Biochemist: The target is the pistil-specific extensin-like protein from Mesangiospermae, possibly just one domain of it.

Target sequence: PPTPTLPPRSFVAVQGVVYCKSCKYVGIPTLLGASPLSGAVVELKCKSSKIKEVLLTTTDKHGYFFVMAPKTVTSYGAHKCRISLVSSRLKKCKKATNLNFGAVGSPLFNPVPLTIGKLPYLIYSVGPFAFEAEKKCYPY

Starting minibinder: MKTEEEQIEERFQSIFHAFESMREKGLFNPKAARKLFEPQLATVTNSEEKALFRERFDRFMKELRRQ

Structural biologist: Every structure and binding effect we discuss is a computational prediction, not a measurement.

Biochemist: Quick sanity check on I15L/P39N: predicted gain, loss, or wash?

Structural biologist: A large gain. In the binder's second helix, P39 only grazes target G127 and P128, whereas N39 hydrogen-bonds to the G127 backbone. Position 15, in the first helix, stays peripheral. Replacing proline may also steady the helix, though neither substitution is tested alone. Binder E4 also picks up target K24 and Y25. This mutant becomes the reference.

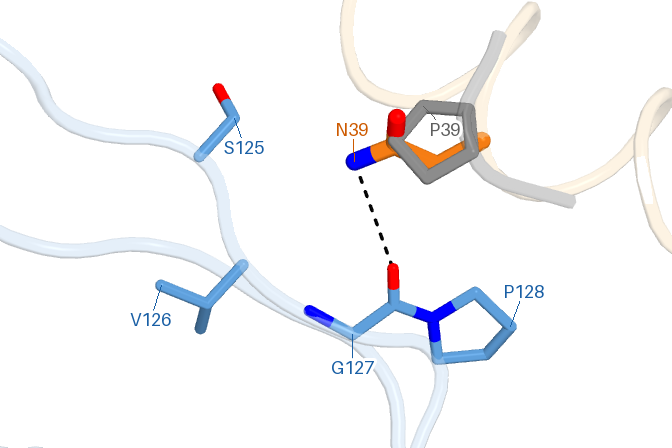
P39N beside target S125 to P128, with the old side chain gray, the new one orange and target residues blue. Only one of the repeated predictions is pictured each time, with dashes for its possible hydrogen bonds; the text goes by what most predictions agree on, which may be fewer bonds.

Biochemist: Should Q7N/R11Y/K31R go into the affinity-maturation round?

Structural biologist: No; it is predicted to undermine binding. The shorter N7 loses the hydrogen bond to the target's G33 backbone. Binder R11 rests against target Y19, L31 and A34, but tyrosine keeps only L31. Binder R31 meets target V112 as lysine does, so I suspect the first helix's looser hold.

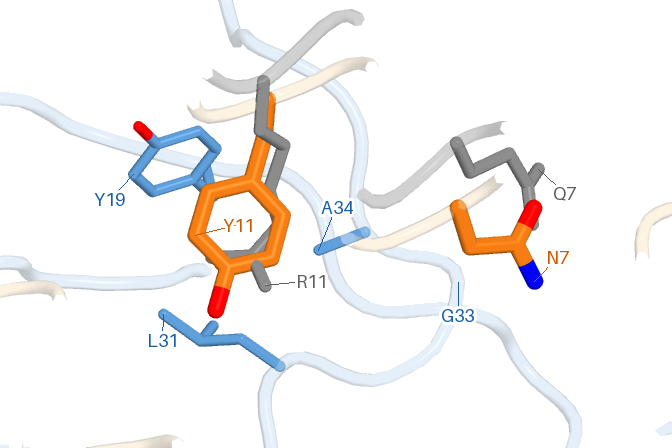
R11Y and Q7N with target Y19, L31, G33 and A34.

Biochemist: Say whether L36M raises predicted binding.

Structural biologist: It doesn't; it lowers it. In the second helix, leucine lies against target Q15, Y64 and S125. Methionine trades S125 for G16, and binder E4 loses its partners. The flexible chain may fit less snugly in this particular background.

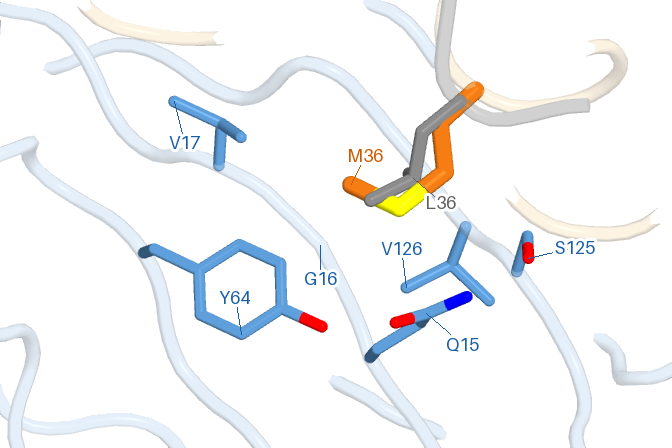
L36M among target Q15, G16, Y64 and S125.

Biochemist: Suppose someone swapped in N39P/Q40Y. Would that be an upgrade for binding?

Structural biologist: No, a predicted downgrade. Proline gives up the hydrogen bond to target G127. Binder Y40 touches target Y19 and L31 but lacks glutamine's hydrogen bond to Y19, and the binder shifts position. That fits a useful role for N39, though the bulky tyrosine could share the blame.

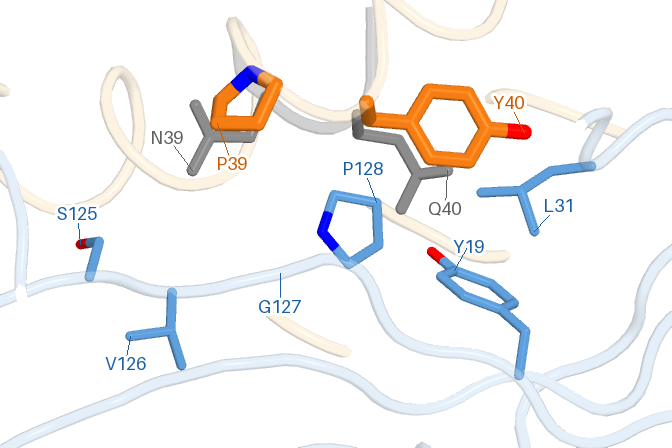
Q40Y and N39P near target Y19, L31, G127 and P128.

Biochemist: What about E4D/A18S/L36M: gain, loss, or wash?

Structural biologist: A computed loss. Binder D4 preserves the salt bridge to target K24 and the hydrogen bond to Y25. Binder S18 keeps target Y64 but loses H62, and M36 again exchanges target S125 for G16. Since L36M alone is unfavorable here, the other substitutions need not be harmful.

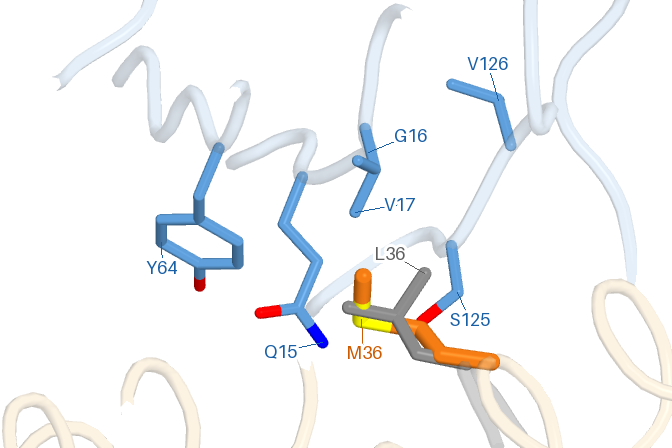
L36M with target Q15, G16, Y64 and S125.

Biochemist: Does M22G belong in the maturation round?

Structural biologist: No; predicted binding falls sharply. Methionine reaches from the first helix onto target Y64 and F66, while glycine scarcely meets Y64. That probably uncovers an aromatic patch, and glycine also tends to destabilize helices.

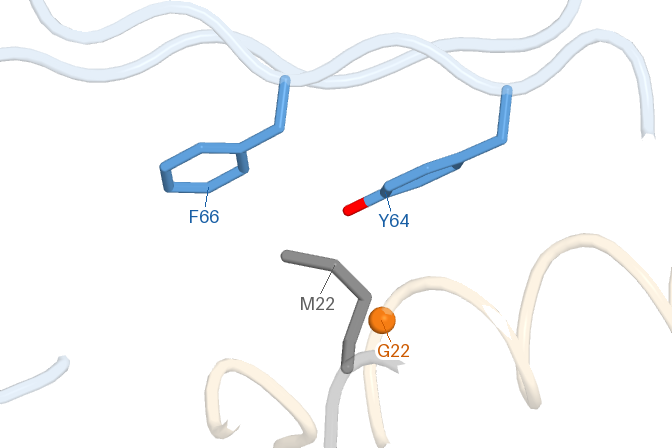
M22G opposite target Y64 and F66.

Biochemist: Say whether K31I raises binding.

Structural biologist: It doesn't; the prediction is weaker. Both side chains touch target V112 from the second helix, so the local contact doesn't explain it. Farther off, binder E4 loses its salt bridge and Q7 its hydrogen bond.

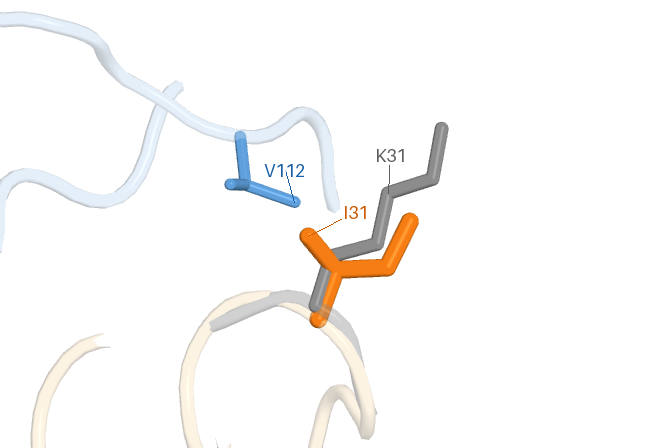
K31I beside target V112.

Biochemist: Suppose we swap in A32V. An upgrade?

Structural biologist: Yes, a predicted upgrade. Alanine touches target I123 and makes a backbone hydrogen bond to Q15; valine instead settles against target V112, plausibly a better hydrophobic match. Binder S14 and S21 gain hydrogen bonds to target Y19 and D60, respectively. E4 loses its partners, so those look dispensable. The reference now carries V32.

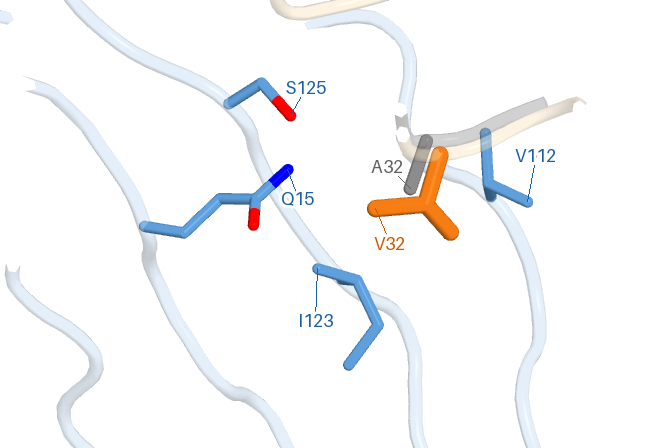
A32V among target Q15, V112, I123 and S125.

Biochemist: Quick check on F19M: gain, loss, or wash?

Structural biologist: A predicted loss. Neither residue at this first-helix position touches the target consistently, so contacts offer no explanation. Phenylalanine may support the binder's own fold.

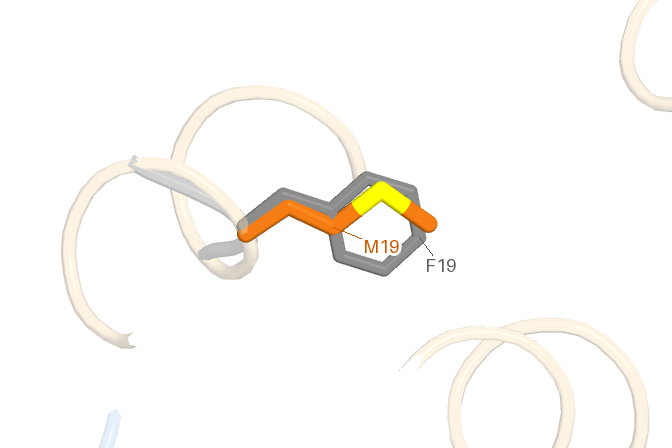
F19M, with no target residue close enough to draw.

Biochemist: Should K35A/L36Y go forward to maturation?

Structural biologist: No; it looks set to weaken binding greatly. Binder K35 leans on target V112, which alanine hardly reaches. Tyrosine extends position 36's contacts from target Q15 to G16, V17 and Y64, but binder N29 loses target L114. More contact need not mean a better fit: the ring may crowd the site, or the missing lysine may dominate.

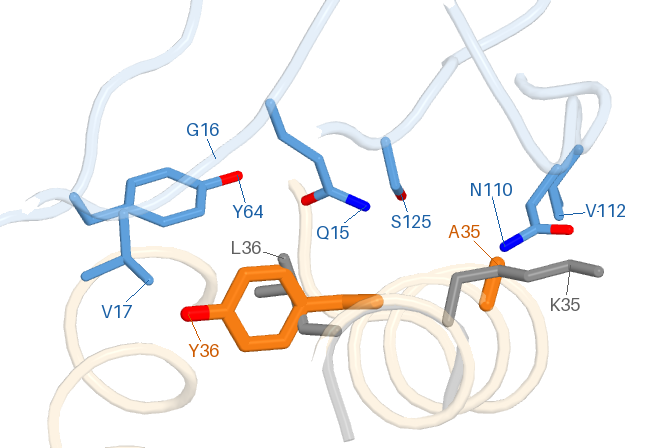
L36Y and K35A with target Q15, V17, Y64 and V112.

Biochemist: Say whether A18F/S21L raises binding.

Structural biologist: It doesn't; predicted binding drops steeply, and the binder cannot be placed reliably. In the reference, binder A18 sits close to target V17, H62 and Y64, while S21 hydrogen-bonds to target D60. There may be no room for larger side chains, and leucine cannot supply that bond.

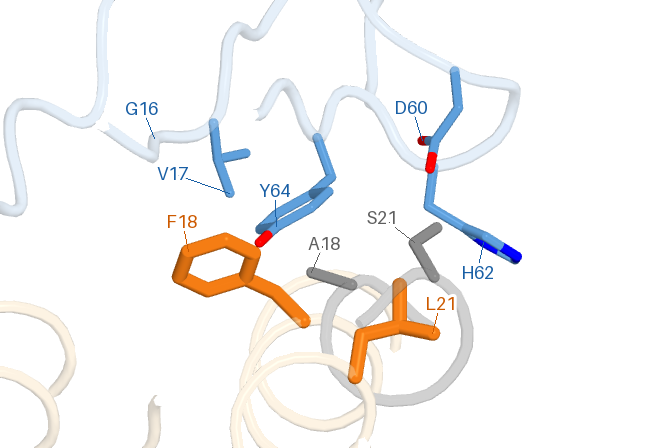
A18F and S21L near target V17, D60, H62 and Y64.

Biochemist: Would swapping in M22R/K25F be an upgrade?

Structural biologist: No, a large predicted downgrade. Binder R22 still touches target Y64, but brings charge to an aromatic surface. Binder F25 loses lysine's contact with that ring, and S21 lets go of target D60 and Y64. This end of the first helix seems to seat poorly.

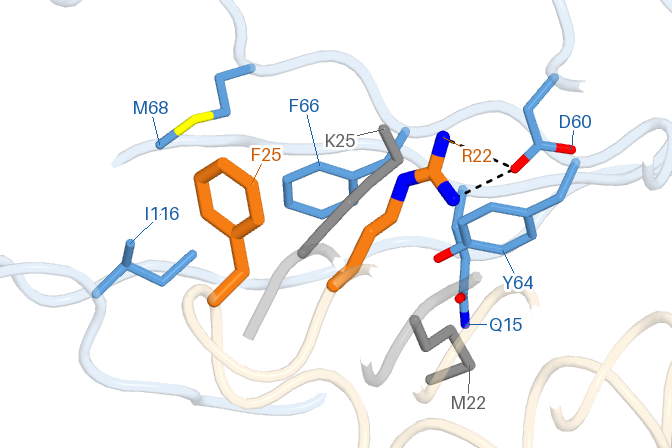
M22R and K25F facing target D60, Y64 and F66.

Biochemist: And K35N: gain, loss, or wash?

Structural biologist: A large computed loss. Asparagine hydrogen-bonds to the target's N110 backbone but abandons V112, and binder S21 and K25 come off target Y64. Lysine's long hydrocarbon stem is probably worth more than the new bond.

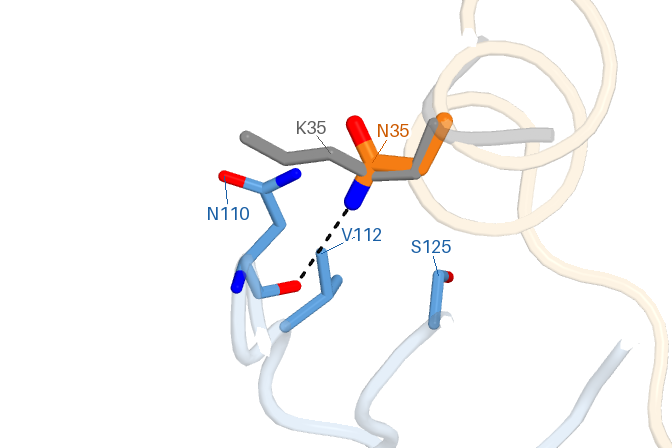
K35N beside target N110, V112 and S125.

Biochemist: Should L27V/Q40L/F60Y enter the maturation round?

Structural biologist: Optional; predicted binding is about the same. In the binder's loop, V27 retains target F66 and I116. Binder L40 rests on target Y19 without glutamine's hydrogen bond, suggesting that bond is not essential. Position 60, in the third helix, has no lasting target contact either way. The reference stays.

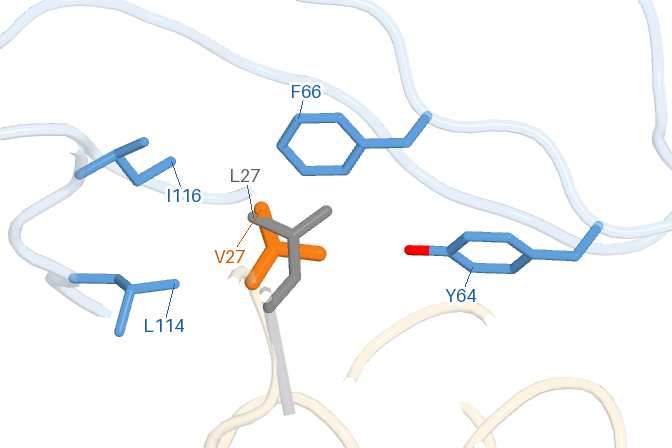
L27V near target Y64, F66, L114 and I116.

Biochemist: Say whether K25S/L27V raises binding.

Structural biologist: It doesn't; the prediction is far weaker. Serine loses lysine's contact with target Y64, and V27 now keeps target F66 but not I116. Since L27V is tolerated in the previous mutant, K25S is the likelier cause, though it isn't isolated.

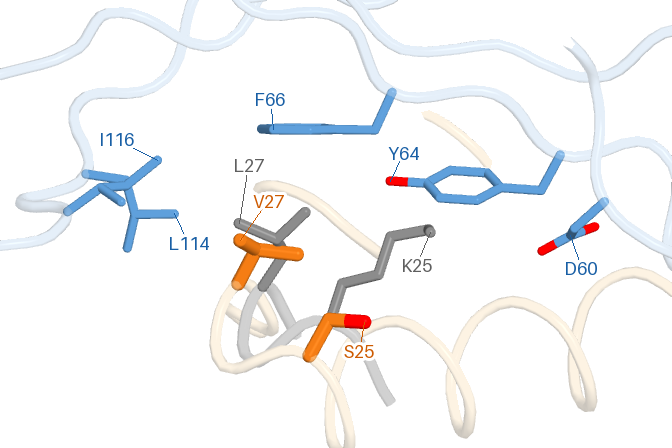
L27V and K25S with target Y64, F66 and I116.

Biochemist: Suppose someone tried R11H/V32A. An upgrade?

Structural biologist: No, a modelled downgrade. Binder H11 engages target Y19 and L31, where arginine now only skims L31. Binder A32 regains its backbone bond to target Q15 but leaves V112. That agrees with the earlier preference for valine, while histidine's own effect remains unknown.

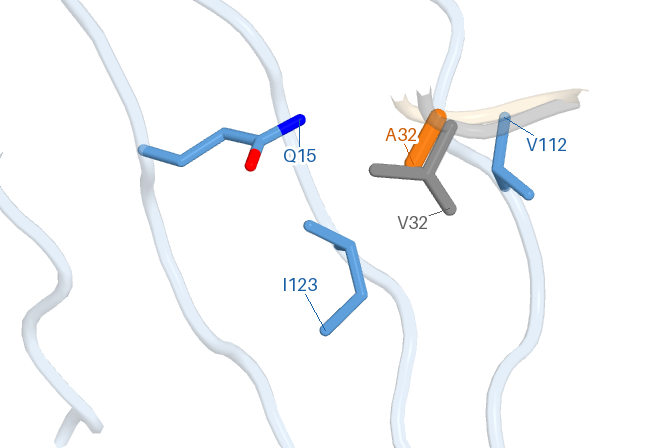
V32A among target Q15, V112 and I123.

Biochemist: Quick check on S14H/H17N/L36M: gain, loss, or wash?

Structural biologist: A predicted gain, and it becomes the reference. Binder H14 gives up serine's hydrogen bond to target Y19 but spans Y19 and P36. Binder N17 stays against target H62 and adds a backbone hydrogen bond. Binder M36 contacts target Y64 where leucine contacts Q15, and binder K25 gains target F66. L36M is unfavorable alone in the earlier background, so it may either suit these new surroundings or be carried by its companions.

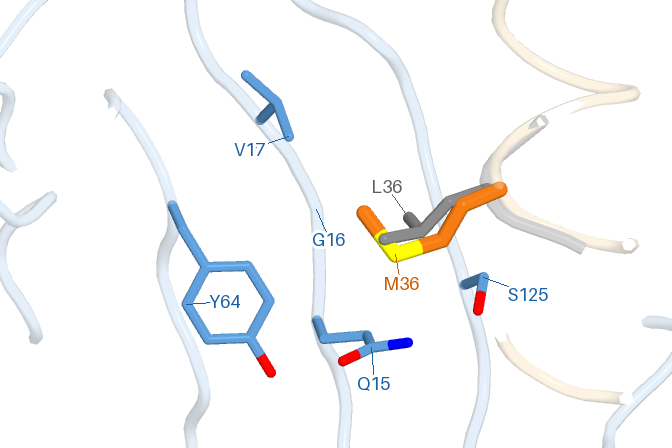
L36M near target Q15, V17, Y64 and S125.

Biochemist: Which design comes out best overall?

Structural biologist: That one, carrying S14H/I15L/H17N/A32V/L36M/P39N. Its interface is confidently modelled, and its predicted binding is far better than the starting design's.

Final minibinder: MKTEEEQIEERFQHLFNAFESMREKGLFNPKVARKMFENQLATVTNSEEKALFRERFDRFMKELRRQ

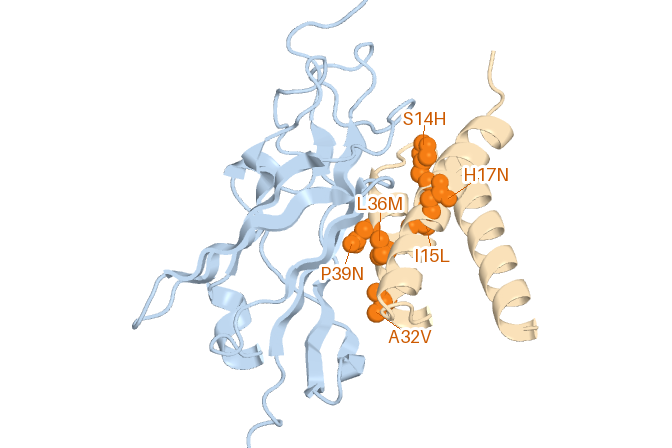
The final complex, with the target pale blue, the binder pale orange and side chains that differ from the start as orange spheres.

Biochemist: So what does this target want from a binder?

Structural biologist: The predictions favor covering the exposed side chains of its strands. Around target Y64, F66 and I116, that means binder M22, the long K25 and an aliphatic residue at 27. Around target V112, they favor binder V32 and lysines at 31 and 35. Binder positions 18 and 21 seem best kept small, with S21 bonding to target D60.

Binder N39 offers a hydrogen bond to the target backbone, at S125 in the final model. Binder H14 on target Y19 and P36, N17 on target H62, and M36 on target Y64 are favored as a set. Binder position 40 appears to accept glutamine or leucine against target Y19.

The predictions argue against shortening binder residues 22, 25 or 35, adding bulk at 18 and 21 together, and replacing binder F19 with methionine. Mutants with tyrosine at 36 or proline at 39 also fare worse. An extra hydrogen bond is no reason, in these models, to give up a well-seated hydrophobic contact.